Interface substitutions in an antibody Fv designed against an SH3 domain-containing protein

The target was an SH3 domain-containing protein from Rhabditida: MVLGTALARYHYDATPDEAGGTIITMNEGDELLLLERDMGDGWTRVRHRISNAEGFVPTSYLDCKWYGSSTSR

The starting Fv (heavy chain H:, light chain L:, each numbered sequentially; target residues unprefixed) was: VH: QVQLQQWGAGLLKPSETLSLTCGVYGESFRRHLWSWVRQPPGKRLEWIGEINHSGSTKYHPSLKSRVTISLDMSKNQFSLNLTSVTAADTAVYFCARIGDGNSNFFDPWGQGTLVTVSS VL: DIQMTQSPSFVSASVGDRVTITCRASQGDTYGVAWYQQKPGKAPKLVIYAADKLQSGVPSRFSGSGSGTEFTLTISSLQPEDFATYYCQHAFGNPSFGQGTKLEIK

Folding the sequences together gives this model.
């Protein structure tokens, strides 16, 4: 389920050592779909709008717009 | 948990360079953005700019020509340089961390450093 | 960049009063704001994030609401330690802050 949209504020190159899961690369200005809220570990699960790659990116690198009311955490 | 402590000279003459350093304790630079914010006496907070772990920066457009924010990864510190100061640059300067679970808000903040530029 | 306008600029109120401070964003796509409390000589302290989420350690008498362009901070029963200046800040693009609201306790 898509929970909102985001723009990448910075480029991020994934490294294999981070987050314990699939980390994806994003370029500054990329549009992303928000799939899960950050659970407190500093990572947000997203889908890249164009490539459809799914995975985690640093939460602080995103400008997020969450759908619906102010129910985000 | 994470604490920020800042230092640097607080009294400058016009045309000098403002230089402040912020030490980060309890966290690496990897996941968050690291920022400088200032507050002129009696006025609103003004975001100056930010830096990420790879050294990429963004600056407020009105300050971009005079500001440099830098990292020192070995000391876990980041710094602010603002060149060619005038009396308009008199303010309390804060370092602050951007980032949390779902938004880009400032927490924690450094203790602040009053910088006075003589007229 | 988004401009944030706070009202009122100054509030004088008694202990026990309900106080509401408003922040208006210049554009309607601002999803959430933060509210900060700042006492003289101190750094700002985060009170509310994401428009309505209470920061850990902040008393439950503080609450936030709003979406789009209009956001509010409410203190339901004012206490003497709540004397401070309050700032809102939007969280999209380059951060910017409201001009502040000074709250004085009678």
């Amino acid at each position: 389920m898509v929970l909102g949209t985001a723009l990448a504020r910075y480029h991020y190159d994934a490294t294999p050592d981070e987050a314990g899961g699939t980390i994806i690369t994003m370029n500054e200005g990329d549009e992303l779909l928000l799939l899960e809220r950050d659970m407190g570990d500093g990572w947000t699960r997203v889908r890249h709008r164009i490539s459809n790659a799914e995975g985690f990116v640093p939460t602080s690198y995103l400008d997020c717009k969450w759908y619906g009311s102010s129910t985000s955490r | 948990q994470v604490q920020l402590q800042q230092w640097g000279a607080g009294l400058l003459k016009p045309s000098e360079t403002l230089s402040l350093t912020c030490g980060v304790y309890g966290e690496s630079f990897r996941r968050h953005l690291w920022s400088w914010v200032r507050q002129p006496p009696g006025k609103r907070l003004e975001w100056i700019g930010e830096i990420n772990h790879s050294g990429s920066t963004k600056y407020h457009p009105s300050l971009k020509s005079r500001v440099t924010i830098s990292l020192d990864m070995s000391k876990n510190q980041f710094s602010l340089n603002l060149t060619s100061v005038t009396a308009a640059d008199t303010a309390v300067y804060f370092c602050a961390r951007i980032g949390d679970g779902n938004s880009n808000f400032f927490d924690p903040w450094g203790q602040g450093t009053l910088v006075t530029v003589s007229s | 960049d988004i401009q944030m306008t706070q009202s009122p600029s100054f509030v004088s109120a008694s202990v026990g009063d309900r106080v509401t401070i408003t922040c208006r964003a210049s554009q309607g796509d601002t999803y959430g704001v933060a509210w900060y409390q700042q006492k003289p000589g101190k750094a700002p302290k985060l009170v509310i994030y994401a428009a309505d989420k209470l920061q850990s350690g902040v008393p439950s008498r503080f609450s936030g609401s709003g979406s789009g362009t209009e956001f509010t901070l409410t203190i339901s029963s004012l206490q003497p330690e709540d004397f401070a200046t309050y700032y809102c800040q939007h969280a999209f693009g380059n951060p910017s802050f409201g001009q502040g609201t000074k709250l004085e306790i009678k």

All structures and effects on binding were computed by a predictive model, and none was measured.

1. The first design combined L to F at position H:33 with N to L at position L:94 and was strongly disfavored by the calculation. In the starting complex, H:L33 lay against Y10, S60 and Y61, and L:N94 hydrogen-bonded to R9. The variant could not be placed reliably. Crowding by the phenyl ring or loss of the polar amide may have been responsible.

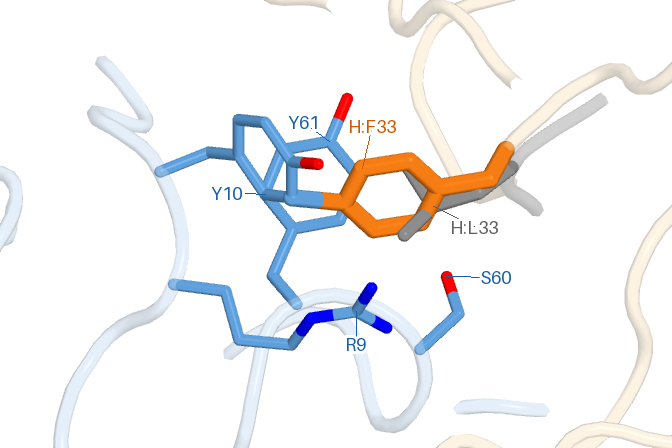
L to F at position H:33 beside R9, Y10, S60 and Y61, with the old side chain gray, the new one orange and target residues blue. These views use one predicted model apiece and draw its polar contacts as dashes; the discussion ignores those that don't recur across predictions.

2. Computed binding fell sharply with R to G at position H:31, L to M at H:33 and N to I at H:102. The original residues had contacted D41, W43 and S60 (H:R31), Y10, S60 and Y61 (H:L33), and R73 (H:N102). No dependable complex emerged, and the three effects could not be separated.

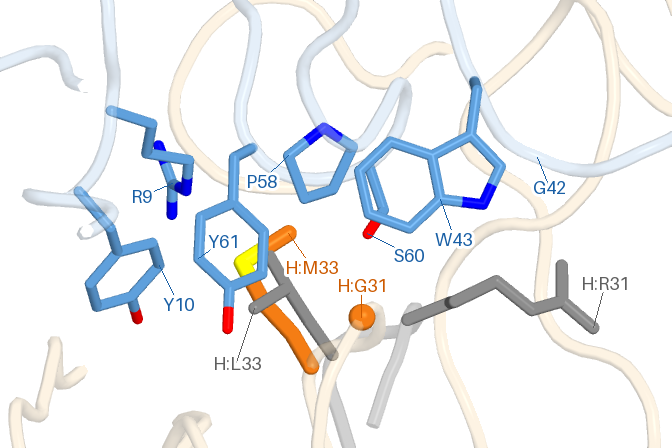
R to G at position H:31 and L to M at H:33, with Y10, W43, S60 and Y61.

3. D to Y at position L:29 with Y to F at L:31 was predicted to be neutral. The new tyrosine rested against K65, which the aspartate had only grazed, while the ring at L:31 exchanged W66 for R37. These contacts brought no net advantage, and the starting design remained the current lead.

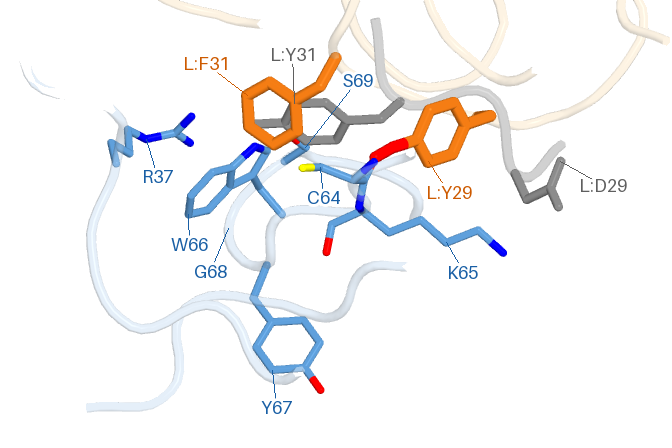
Y to F at position L:31 and D to Y at L:29, with R37, K65 and W66.

4. N to T at position H:52 and N to S at H:104 left computed binding essentially unchanged and were not retained. Threonine stayed against Y10 and Y61 without asparagine's hydrogen bond to Y61, and the shorter serine lost the bond to the L62 backbone. Neither hydrogen bond appeared essential.

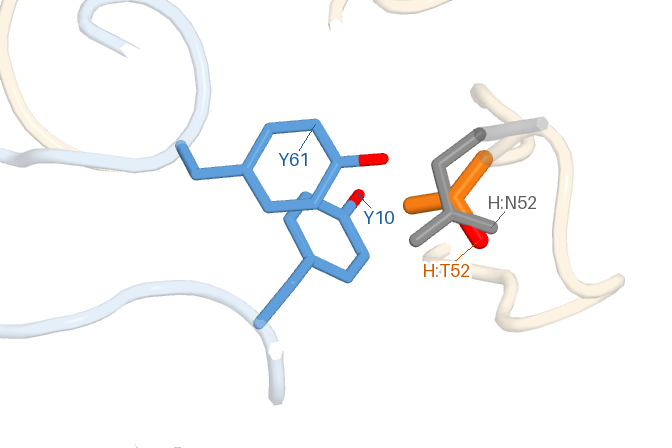
N to T at position H:52, with Y10 and Y61.

5. The calculation was indifferent to A to P at position L:50 with F to V at L:92, so the current lead stood. Proline lost a marginal contact with S72, and valine only brushed D63 and C64, where phenylalanine had covered D63 to K65. New contacts of H:N102 with R37 and W66, and a hydrogen bond from L:T30 to the W66 backbone, may have compensated.

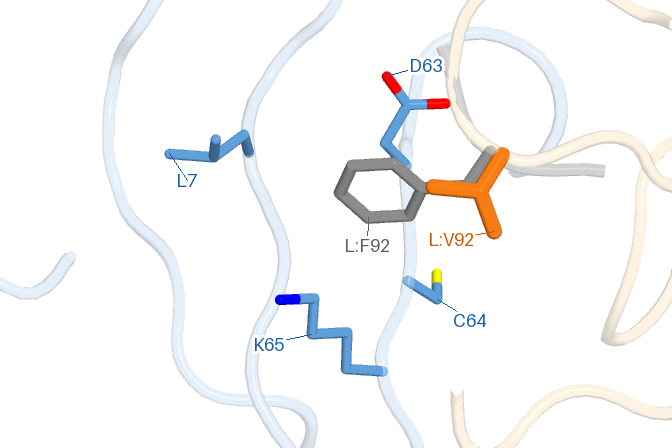
F to V at position L:92, with D63, C64 and K65.

6. R to S at position H:30 with K to Y at H:58 was predicted to be deleterious. H:R30 had engaged Y12 and formed a salt bridge with E18, while H:K58 had engaged R9 and Y10 and paired with E28. Removing both positive charges plausibly cost these ion pairs, although the variant's placement was uncertain.

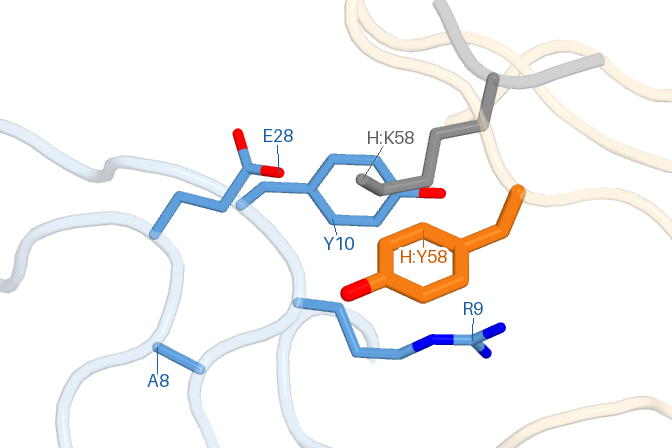
K to Y at position H:58, with R9, Y10 and E28.

7. H to N at position H:53 with G to I at H:101 made little difference to computed binding and was not kept. Position H:53 lost its contacts with Y12 and Y61, and H:R30 released Y12 and E18. In possible compensation, the isoleucine met G40, H:R31 met P58, and L:T30 hydrogen-bonded to the W66 backbone.

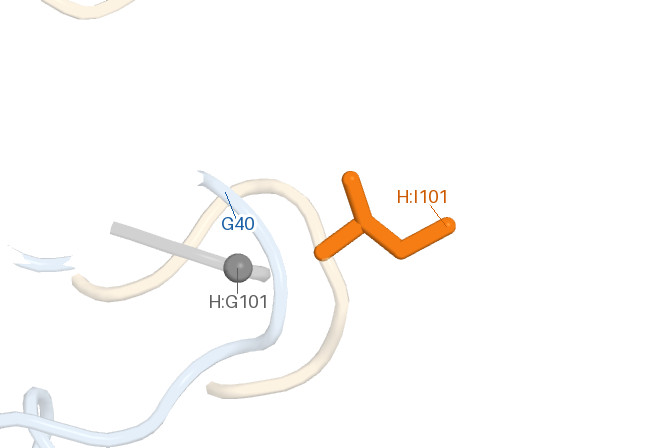
G to I at position H:101 near G40, with the old binder superimposed on the new pose.

8. R to G at position H:31, made alone, was favored by the calculation and gave the new current lead. Arginine had lain against W43 and hydrogen-bonded to D41 and S60, whereas glycine only skirted Y12, P58, S60 and Y61. L:D52 gained contact with T71, but H:N52 left Y10, and L:G93 and L:N94 lost hydrogen bonds to R9. These contacts did not explain the gain, which may have reflected reduced bulk or greater backbone freedom.

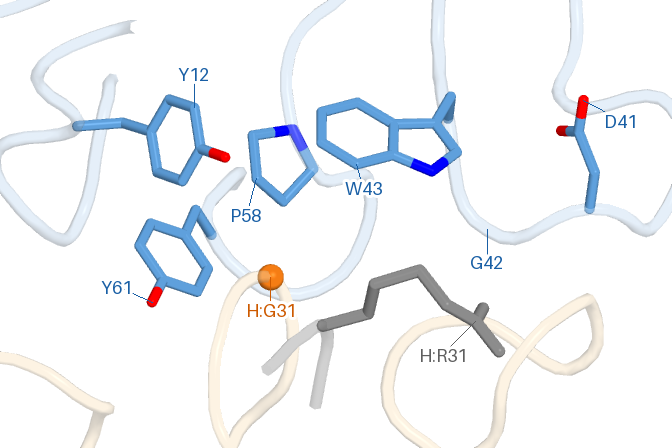
R to G at position H:31, with Y12, D41, W43, P58 and Y61.

9. With N to Y at position H:52 and D to S at L:52, computed binding went down steeply. H:N52 had hydrogen-bonded to Y61, and L:D52 had touched T71. No reliable arrangement was found for the variant. A tyrosine may have been too large beside Y61, although its effect was not isolated.

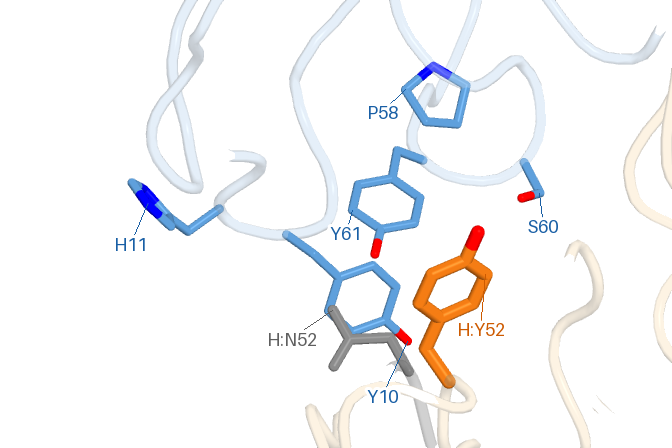
N to Y at position H:52, with Y10, S60 and Y61.

10. L to R at position H:33 with N to S at H:104 was predicted to be highly deleterious. Arginine kept leucine's neighbors and hydrogen-bonded to the S60 backbone, but brought its positive charge close to R9. The bond from H:N52 to Y61 and the contact of H:I98 with S60 disappeared, although the light-chain bonds to R9 returned. Since H:104 lost only marginal contacts, a poor fit of the long, charged arginine seemed the likelier cause.

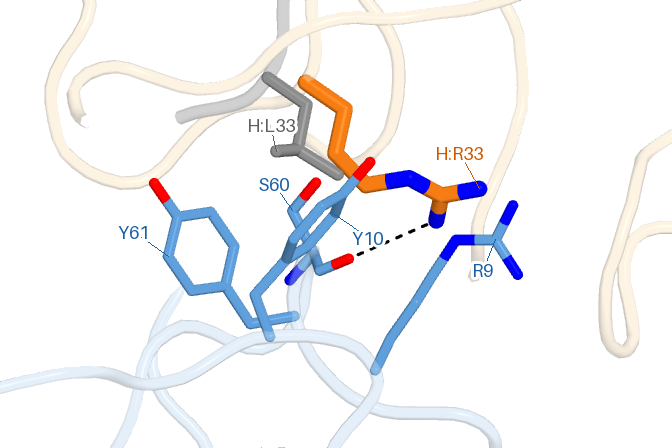
L to R at position H:33, with R9, Y10, S60 and Y61.

11. The calculation strongly disfavored L to M at position H:33 with D to E at L:29, and yielded no trustworthy complex. L:D29 had scarcely reached K65, whereas H:L33 sat against Y10, S60 and Y61. Because methionine is also hydrophobic, this suggested, without proving, that leucine's branched shape mattered.

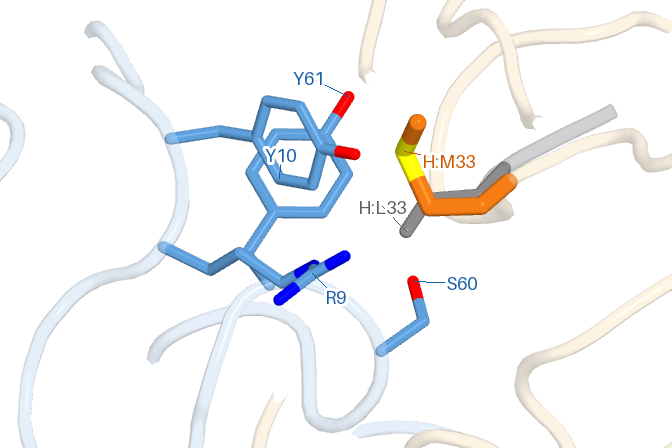
L to M at position H:33, with R9, Y10, S60 and Y61.

12. N to G at position H:52 was enough by itself to lower computed binding greatly. It removed the side chain that had touched and hydrogen-bonded to Y61, and the Fv could no longer be positioned with confidence. The site apparently needed a side chain, either to fill space or to restrain the loop.

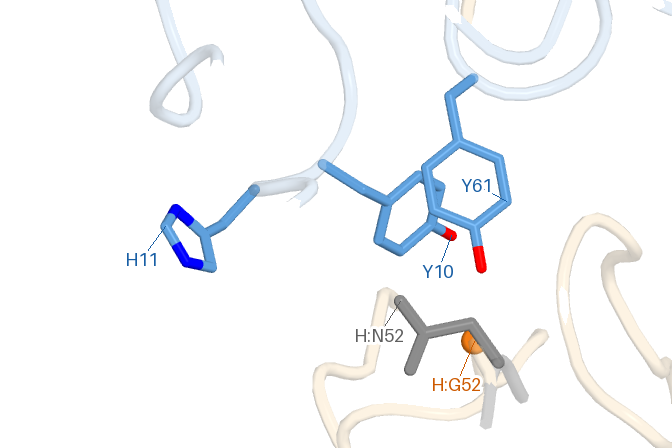
N to G at position H:52, with Y10, H11 and Y61.

13. N to V at position H:52 with S to G at H:103 was predicted to be beneficial, and both were carried forward. Valine lay against Y10 as well as Y61, while glycine gave up contact with T59. H:K58 lost its bond to the R9 backbone, and L:A51 replaced L:D52 at T71. A compact nonpolar group plausibly suited the two aromatic rings, although the glycine may also have contributed.

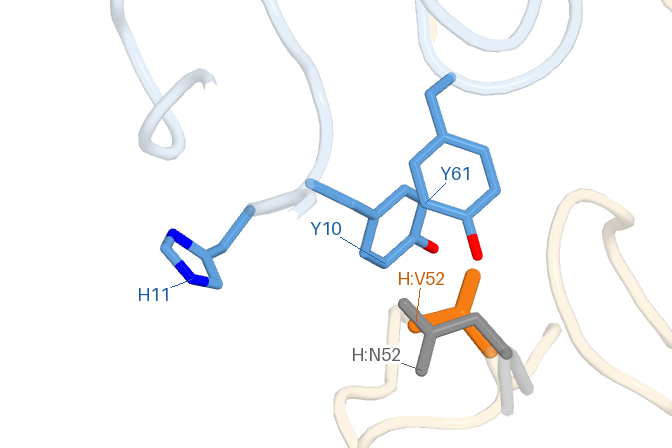
N to V at position H:52, with Y10, H11 and Y61.

14. Computed binding went up with D to G at position H:100 and G to E at H:101, and this design became the current lead. Both positions made only glancing contacts around the D38 to G42 loop, before and after. Elsewhere H:I98 left S60 and L:A51 left T71, so the contacts offered no clear explanation.

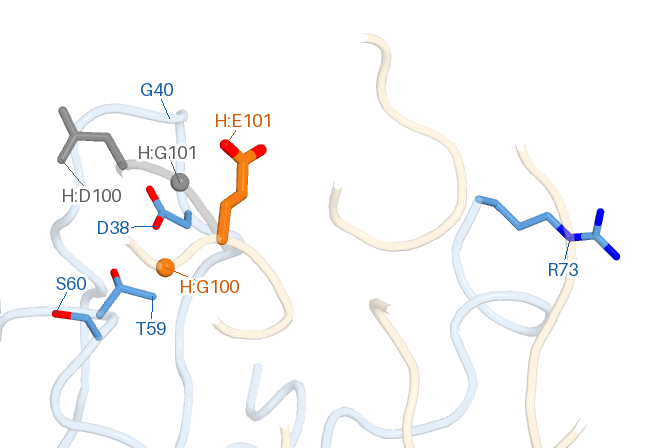
G to E at position H:101 and D to G at H:100, with D38, G40 and T59.

15. G to Y at position H:99, E back to G at H:101 and F to G at H:105 were together favored by the calculation and retained. Where H:G99 had merely brushed S60, tyrosine hydrogen-bonded to the G40 backbone, and the H:G31 backbone gained a bond to S60. H:G101 lightly bordered the acidic D38 to G42 loop, and H:105 had no persistent target contact in either form. The new bonds and the removal of a negative charge may both have helped.

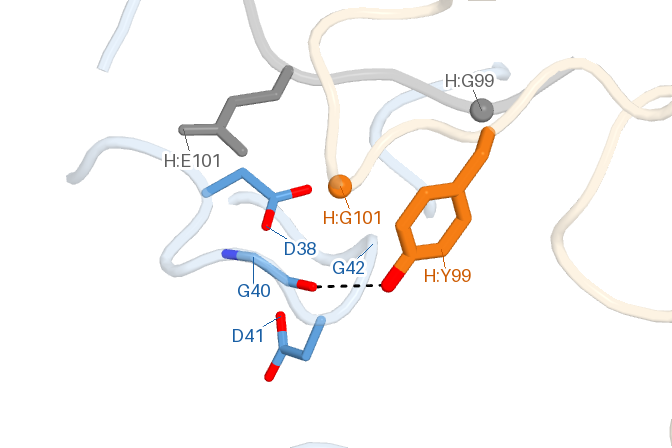
E to G at position H:101 and G to Y at H:99 near D38, G40, D41 and G42, with the old binder superimposed on the new pose.

16. Y to R at position H:99 with D to T at L:29 caused a large drop in computed binding. Arginine only grazed G40, without tyrosine's hydrogen bond, and the bond from H:G31 to S60 was also lost. Position L:29 had no lasting target contact before or after, which pointed to H:99 as the probable cause.

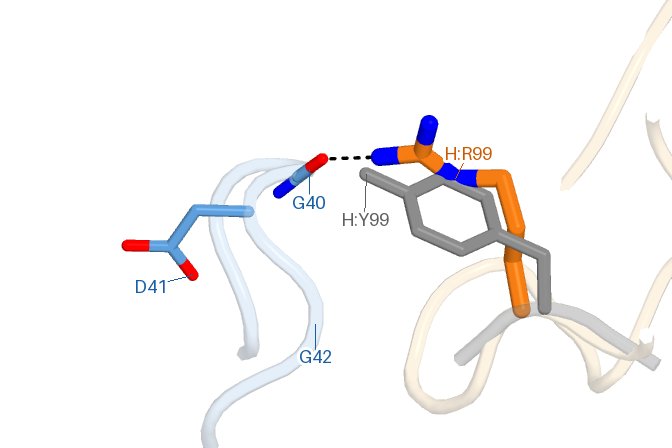
Y to R at position H:99, with G40, D41 and G42.

17. A design with L to H at position H:33, Y to T at H:99 and G to S at H:100 was heavily disfavored by the calculation. Histidine kept Y10 and S60 and bonded to the S60 backbone, but left Y61. Threonine no longer reached G40, while serine met P58. The losses at Y61 and G40 presumably outweighed the additions.

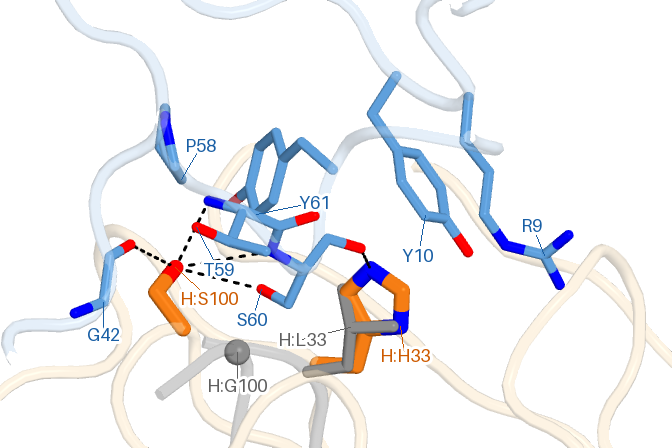
L to H at position H:33 and G to S at H:100, with Y10, P58, S60 and Y61.

18. E to Y at position H:50, A to S at L:91 and N to K at L:94 were jointly predicted to be strongly deleterious. H:E50 had formed a salt bridge with R9 and a hydrogen bond with Y10, L:A91 had grazed D63, and L:N94 was again bonded to R9 in the current lead. The variant's binding mode was unresolved, but removing an acid and adding a lysine near R9 was probably electrostatically unfavorable.

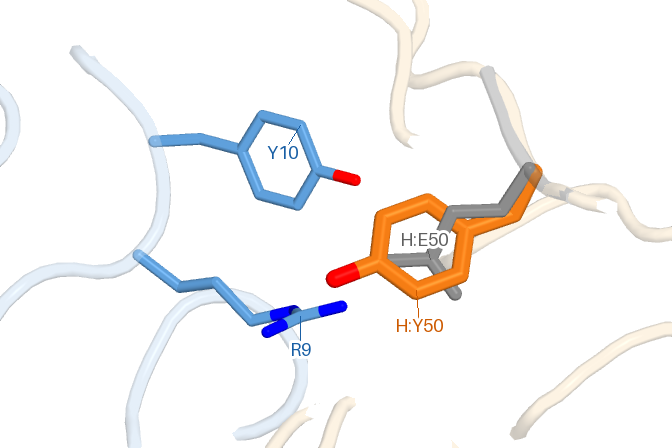
E to Y at position H:50 near R9 and Y10, with the variant superimposed on the earlier design's pose.

Design 15 was the best overall, with a confidently predicted interface and computed binding far above that of the start. It carried H:G31, H:V52, H:Y99, H:G100, H:G103 and H:G105 with an unchanged light chain: VH: QVQLQQWGAGLLKPSETLSLTCGVYGESFRGHLWSWVRQPPGKRLEWIGEIVHSGSTKYHPSLKSRVTISLDMSKNQFSLNLTSVTAADTAVYFCARIYGGNGNGFDPWGQGTLVTVSS VL: DIQMTQSPSFVSASVGDRVTITCRASQGDTYGVAWYQQKPGKAPKLVIYAADKLQSGVPSRFSGSGSGTEFTLTISSLQPEDFATYYCQHAFGNPSFGQGTKLEIK

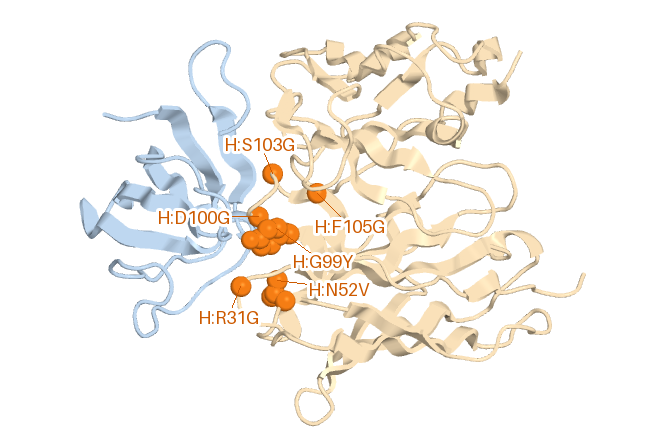
The final complex, with the target pale blue, the binder pale orange and side chains differing from the start as orange spheres.

Overall, the predictions favored compact, branched, nonpolar side chains against Y10 and Y61, namely leucine at H:33 and valine at H:52, where asparagine and threonine were also tolerated. Around this core, H:E50 and H:K58 complemented the charges of R9 and E28, and L:N94 hydrogen-bonded to R9. H:R30 and H:H53 lay against Y12, while the aromatic L:Y31 and L:F92 covered D63 to W66 but tolerated some change. The calculation also preferred glycine at H:31 and a glycine-rich third heavy-chain binding loop that presented H:Y99 to the G40 backbone.

The predictions argued against glycine or tyrosine at H:52, added positive charge near R9, loss of the salt bridges, and replacement of H:L33 or H:Y99. Of all these preferences, only those for glycine at H:31 and against glycine at H:52 rested on single substitutions; the others were inferred from combined changes and modelled contacts.